Designing a minibinder against IscR

A phenylalanine just short of the C-terminus is the most distinctive residue of this site, a large hydrophobic ring on a short strand. It belongs to IscR, the transcriptional regulator of Fe-S cluster assembly in Gammaproteobacteria, here the target of a 92-residue minibinder. All structures and binding outcomes below are computed, not measured.

Target sequence: MKLTTKGRYAVTAMLDLALHAKVKHVRLAEIAERQDLSMAYLEQLFRSLKQAKLVDSVRGAKGGYRLARSDQDITLAQILLAVGEQLNLACGAGATCNEQDPCLTHGIWNNLSAELIGFFDSKTLNSLAKSRDVQTLATRQDVTQIGNIPVEIFR

Starting binder: DDLVDRLRRRAREARTLAELQAVLDDLARRVDDGELDYRDDLELPAAVAYNIVRDFVSANGYRPRGFTIRVGYVDGELSVTVEPSRDANANQ

Folding the sequences together gives this model.
Amino acid sequence: MKLTTKGRYAVTAMLDLALHAKVKHVRLAEIAERQDLSMAYLEQLFRSLKQAKLVDSVRGAKGGYRLARSDQDITLAQILLAVGEQLNLACGAGATCNEQDPCLTHGIWNNLSAELIGFFDSKTLNSLAKSRDVQTLATRQDVTQIGNIPVEIFR
Amino acid sequence: DDLVDRLRRRAREARTLAELQAVLDDLARRVDDGELDYRDDLELPAAVAYNIVRDFVSANGYRPRGFTIRVGYVDGELSVTVEPSRDANANQ
């Protein structure tokens, strides 16, 4: 298994959509600004996410991206696989172990890989977006935007 | 559609401060009723209120700095209000 920057950024971008794209489409530039991500990298990721039917796009001045289906039906595993993350653990550095010529520990790594994939598949985008930590951080991102409407909290 | 999305949609359709304030009053009531899980964390209601007011401002072509949002407790109940600011001349 190799969880890379593309997997982390894809999950981050999908969470941003789940939080911000419920009524309007969200432009990639908005995601890039909020999450401090490369615009060019987001374009690459969203091509893959769209091919996997996780997001839909609309062109034009009011265009952008939104989720292609309910955030209750999108799992962390689906996002990671859509952007090409390898969720299987490999045997040894040489990677010569396979089903036809298994190494001594081949079965151990296969079983662990299945458990990890099962864990990622048990986490929906909805459950991630609704966690207290994510909601708090997303709120802080929205409140700190420069040139926006002043908010006064009083007791 | 969840509740926040419906409130934001109403804000985009609103044309007056009174209509906008009615949306904010509904937000405050639903937070007090427990329909939104904010558990005395005023930052969360404040962020929702911010997005509601921003949608109104954008839809009507106003300047963001023409408004101030106030969020807090009055007599133990959540109060969310929007008022013109000192830059309110930009609203006209």

Each mutant is made from, and compared with, the best design so far, called the reference. Replacements are always in the binder. The starting design cannot be placed reliably on IscR, so what its residues touch is unknown.

The first mutant combines Asp5Glu in helix 1, Val71Ala in strand 1 and Leu78Asp in strand 2. It is predicted to bind worse, and its placement stays uncertain. Shrinking one hydrophobic strand residue and charging another may weaken the binder's sheet.

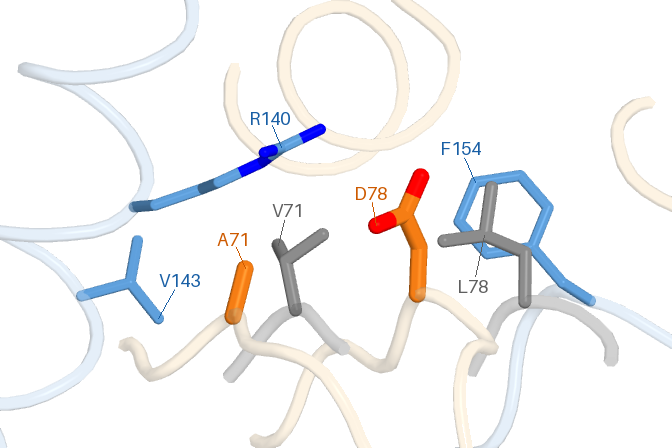
Val71Ala and Leu78Asp with target Arg140, Val143 and Phe154, with old side chains gray, new ones orange and target residues blue. Dashes in these pictures mark polar contacts in a single prediction; the text follows the consensus of the predictions, so the two can differ.

Asp33Gln in helix 2 and Asp55Ala in helix 3 each remove a negative charge. Predicted binding is essentially unchanged. No dependable complex emerges, suggesting that these charges are not the main obstacle.

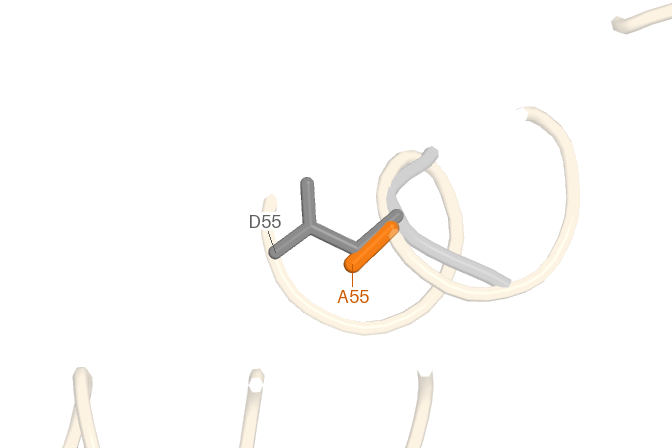
Asp55Ala, with no target residue near enough to draw.

Strand 1 next receives Thr68His and Arg70Met, gaining a ring and losing a positive charge. The mutant performs about like the reference in silico, with no trustworthy contacts to interpret.

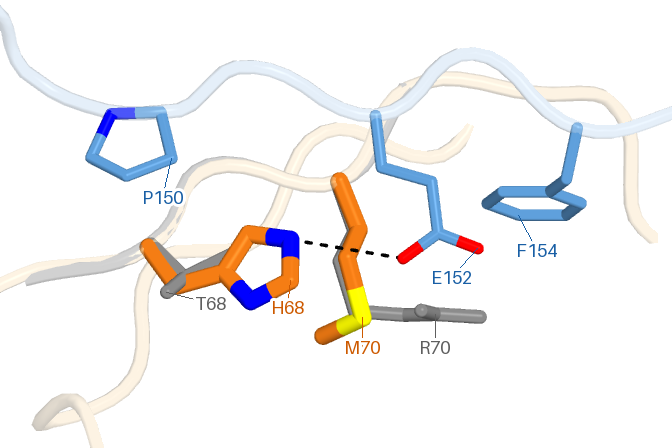
Arg70Met and Thr68His with target Pro150, Glu152 and Phe154.

Leu42Val, Glu43Tyr and Asp55Ala together make helix 3 less acidic. Predicted binding again holds level, and the binder's position remains unresolved.

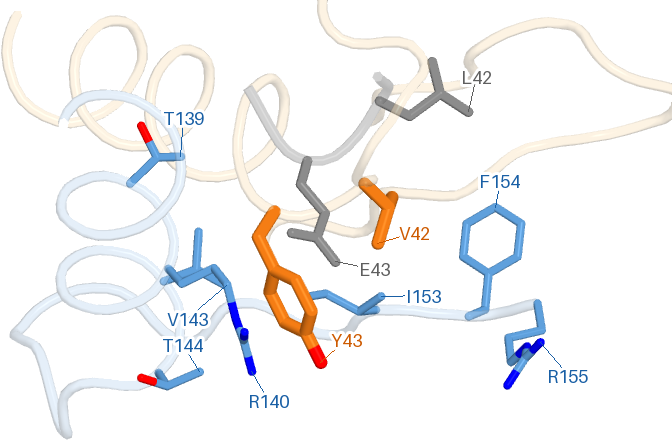
Glu43Tyr and Leu42Val with target residues including Thr139, Arg140 and Ile153.

Arg39Tyr in a loop and Ile69Tyr in strand 1 introduce aromatic rings. This mutant underperforms in silico. Tyrosine may be too bulky for the isoleucine's place, but no reliable contacts support that, and either replacement could be responsible.

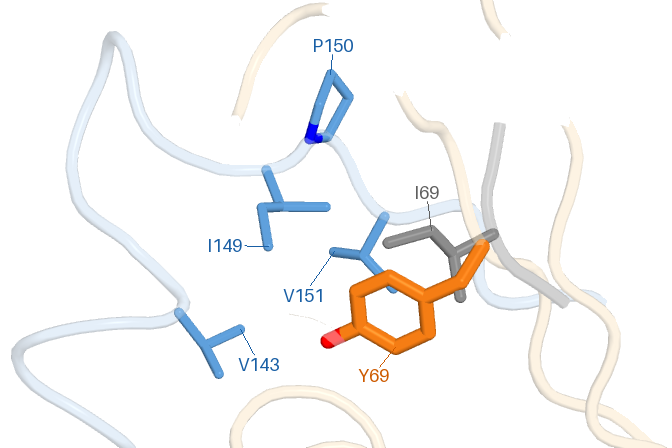
Ile69Tyr with target Val143, Ile149, Pro150 and Val151.

Arg54Gln neutralizes a helix 3 residue, while Ile69Ala trims the strand isoleucine to a methyl group. Predicted binding is reduced. The complex is still undefined, so lost charge and lost hydrophobic bulk are both possible causes.

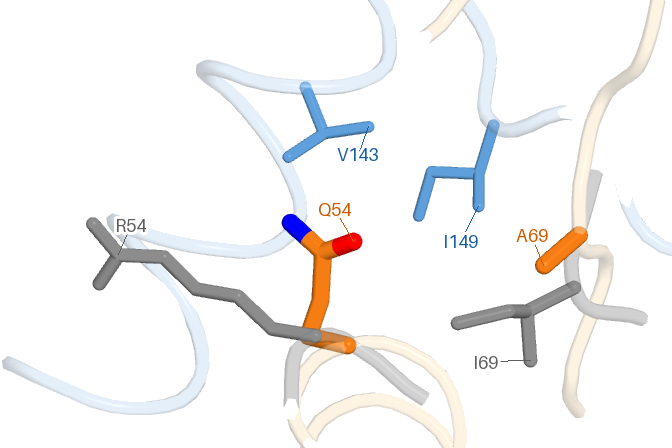
Ile69Ala and Arg54Gln with target Val143 and Ile149.

In helix 3, Leu44Ile moves a side-chain branch and Asn51Arg adds a positive charge. The pair makes little difference to predicted binding and yields no credible interface.

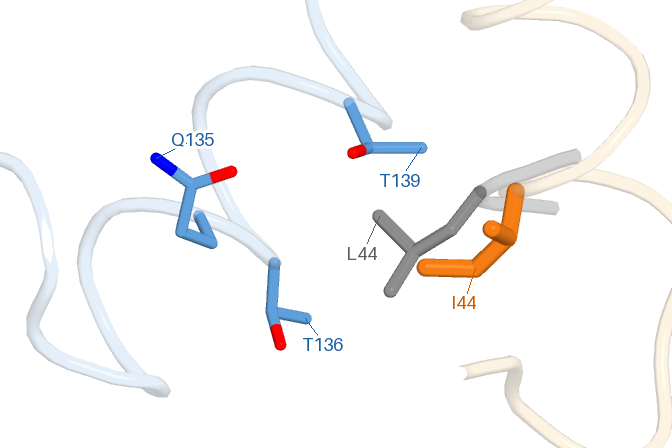
Leu44Ile with target Gln135, Thr136 and Thr139.

Arg12Asp reverses a charge in helix 1, alongside Thr68His and Ile69Arg in strand 1. The mutant is predicted to bind more weakly, again without a settled position. Thr68His was tolerated earlier, which points tentatively to the charge changes.

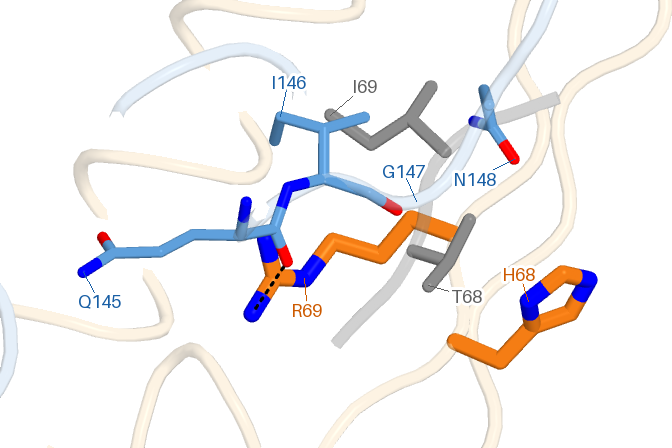
Ile69Arg and Thr68His with target Gln145, Ile146, Gly147 and Asn148.

Val57Tyr enlarges a helix 3 residue, and Ile69Asn makes the strand position polar. The combination underperforms in silico, with no dependable contacts. Every mutant lacking Ile69 has now lost ground, suggesting that this side chain matters, although it has never changed alone.

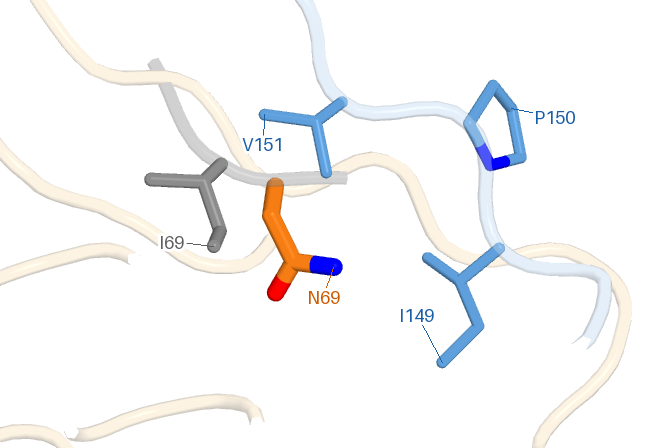
Ile69Asn with target Ile149, Pro150 and Val151.

Pro45Ala and Ser58Glu both alter helix 3, at residues with no known partners. This mutant is predicted to bind far more tightly and becomes the reference, carrying both replacements forward. The binder now has a well-defined position. Its Glu58 lies against target Val23 and Lys24, whereas Ala45 makes no lasting contact with IscR. Proline lacks the amide hydrogen that helical hydrogen bonding uses, so alanine may regularize the helix. Glutamate reaches farther than serine, and its charge may suit the nearby lysine. The two contributions cannot be separated.

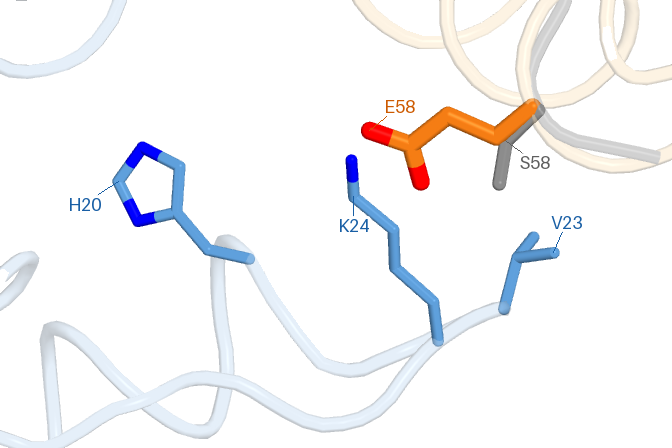
Ser58Glu with target His20, Val23 and Lys24.

Arg30Leu in helix 2, Gly66Ala in a loop and Asp87Ser in helix 4 replace residues that have no persistent contact with the target. Predicted binding is improved, and all three enter the new reference. The new side chains do not engage IscR either, and binder Asp55 loosens its contact with target Val23, so contacts do not explain the gain. An effect on the binder's own fold, such as a stiffer loop without glycine, is possible.

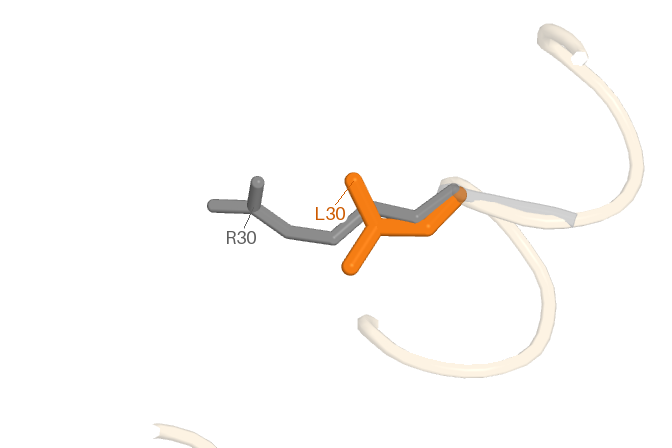
Arg30Leu, with no target residue near enough to draw.

The next mutant carries Glu43Lys, Tyr50Leu and Arg70Leu. In helix 3, Glu43 touches target Thr136 and forms a salt bridge with Arg140. Tyr50 nestles among target Thr139, Asp142, Val143, Ile149 and Val151, hydrogen bonding to Asp142. On strand 1, Arg70 rests against target Phe154 and pairs with Glu152. Predicted binding is sharply reduced, and the binder loses its defined position. Lysine probably repels target Arg140, while the leucines can supply neither tyrosine's hydrogen bond nor arginine's salt bridge. Any of these could dominate.

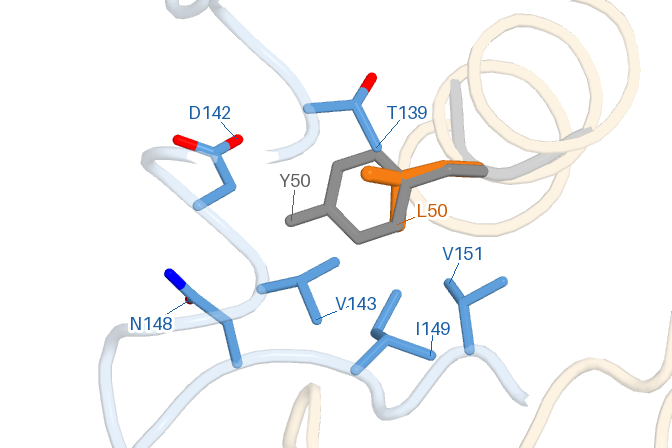
Tyr50Leu with target residues including Thr139, Asp142, Val143, Ile149 and Val151.

Ala59Gln, Arg65Met and Arg70Lys come next. Ala59 in helix 3 only grazes target Val23, loop residue Arg65 meets target Gly147, and Arg70 spans target Glu152 and Phe154. Predicted binding is about the same, so the reference stays. Gln59 makes fuller contact with Val23, and Met65 reaches target Pro150 as well as Gly147. Lys70 still touches Glu152 but gives up the salt bridge and Phe154. Gains and losses may cancel.

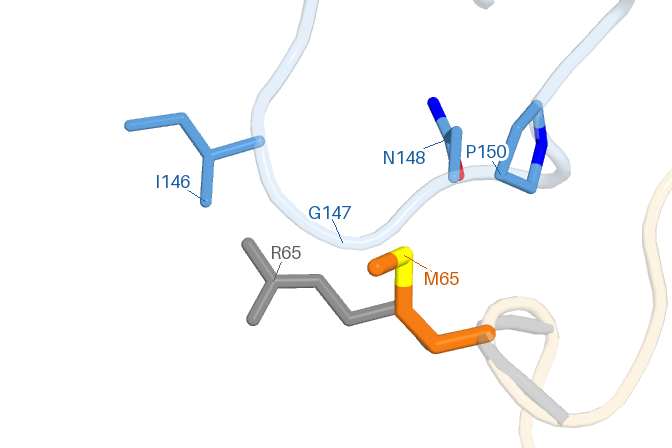
Arg65Met with target Ile146, Gly147, Asn148 and Pro150.

Another mutant joins Asp2Ser, Asp41Arg and Ala47Lys. The loop residues Asp2 and Asp41 form salt bridges with target Lys130 and Arg132, respectively, and Ala47 in helix 3 sits against target Thr139. It is predicted to bind much worse, and no reliable complex remains. All three replacements make the binder more positive near a basic stretch of IscR, which likely trades attraction for repulsion. Lysine may also be too large for the alanine's space.

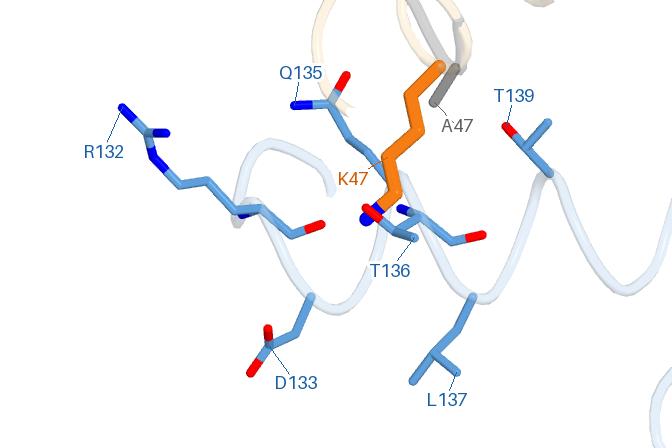
Ala47Lys with target residues including Arg132, Gln135, Thr136 and Thr139.

Asp55Arg and Tyr73Arg alter glancing contacts: Asp55 in helix 3 brushes target Lys22 and Val23, and Tyr73 in strand 1 brushes target Phe154. The mutant underperforms heavily in silico, and the binder shifts. Arg55 finds no stable partner, while Arg73 still skims Phe154. Binder Glu43 gains a salt bridge to target Arg155, but Asp2 and Asp5 lose theirs to target Lys130, and Arg12 leaves target Val23. Added positive charge may disfavor the earlier arrangement, even from the edge of the interface.

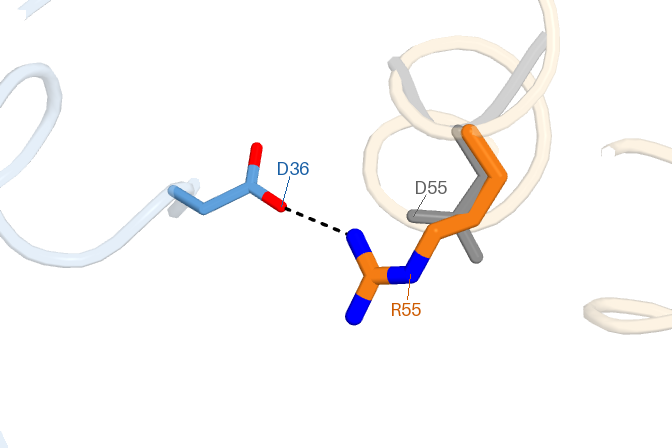
Asp55Arg with target Asp36.

Pro64Val, Ile69Leu and Arg70Lys change strand 1 and the loop before it. Pro64 lies against target Asn148 and Ile149. Ile69 contacts target Ile149 and Val151, and its backbone hydrogen bonds to those of Pro150 and Glu152. Arg70 meets target Glu152 and Phe154. The mutant is predicted to bind far more weakly and can no longer be placed with confidence. Arg70Lys was tolerated in other company, so suspicion falls on the other two. Proline may shape the loop, and beta-branched isoleucine favors a strand more than leucine does.

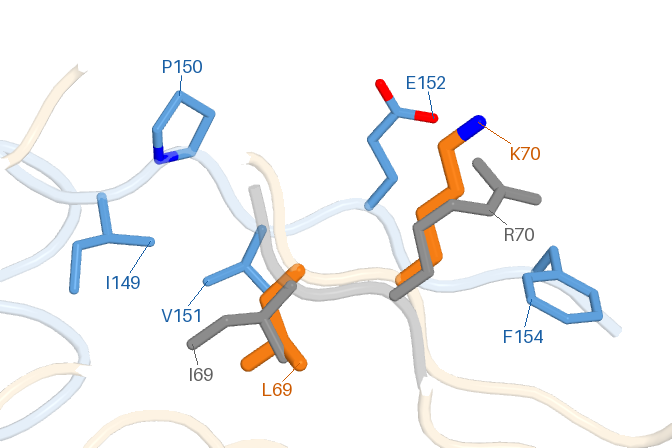
Ile69Leu and Arg70Lys with target Ile149, Pro150, Val151, Glu152 and Phe154.

The best design overall carries Arg30Leu, Pro45Ala, Ser58Glu, Gly66Ala and Asp87Ser. It is predicted to bind far better than the start, through a confidently modelled interface.

Final binder: DDLVDRLRRRAREARTLAELQAVLDDLARLVDDGELDYRDDLELAAAVAYNIVRDFVEANGYRPRAFTIRVGYVDGELSVTVEPSRSANANQ

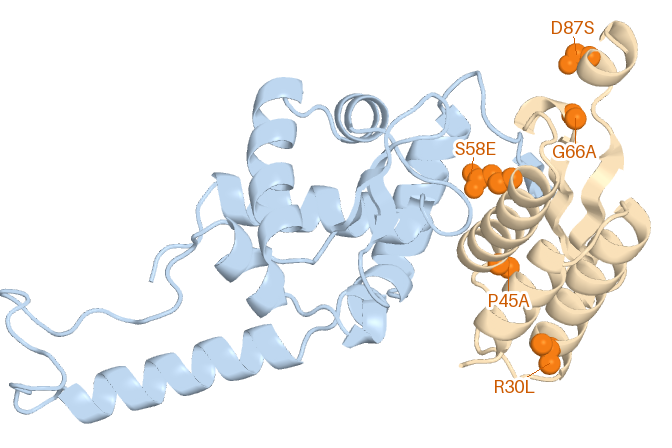
The final complex, with IscR pale blue, the binder pale orange and side chains that differ from the start as orange spheres.

The predictions favor a binder that pairs a strand with the C-terminal strand of IscR. Binder Ile69 and Val71 supply backbone hydrogen bonds along target Pro150, Glu152 and Phe154, while Val53, Val57, Pro64 and Ile69 gather nonpolar side chains around target Ile149. Position 70 suits a long, positive side chain facing target Glu152.

Beside this strand, the predictions favor a proline-free helix 3 with Glu58 against target Val23 and Lys24, features tested only together. That helix presents acidic Glu43 to target Arg140, small Ala47 to target Thr139, and both aromatic Tyr50 and basic Arg54 to target Asp142. Binder aspartates 2, 5, 37 and 41 complement target Lys130 and Arg132.

The cautions all come from combined replacements. The predictions argue against adding positive charge opposite the target's basic residues, crowding binder position 47, removing the ring and hydroxyl of Tyr50, or disturbing Pro64 and Ile69, even with side chains that look similar.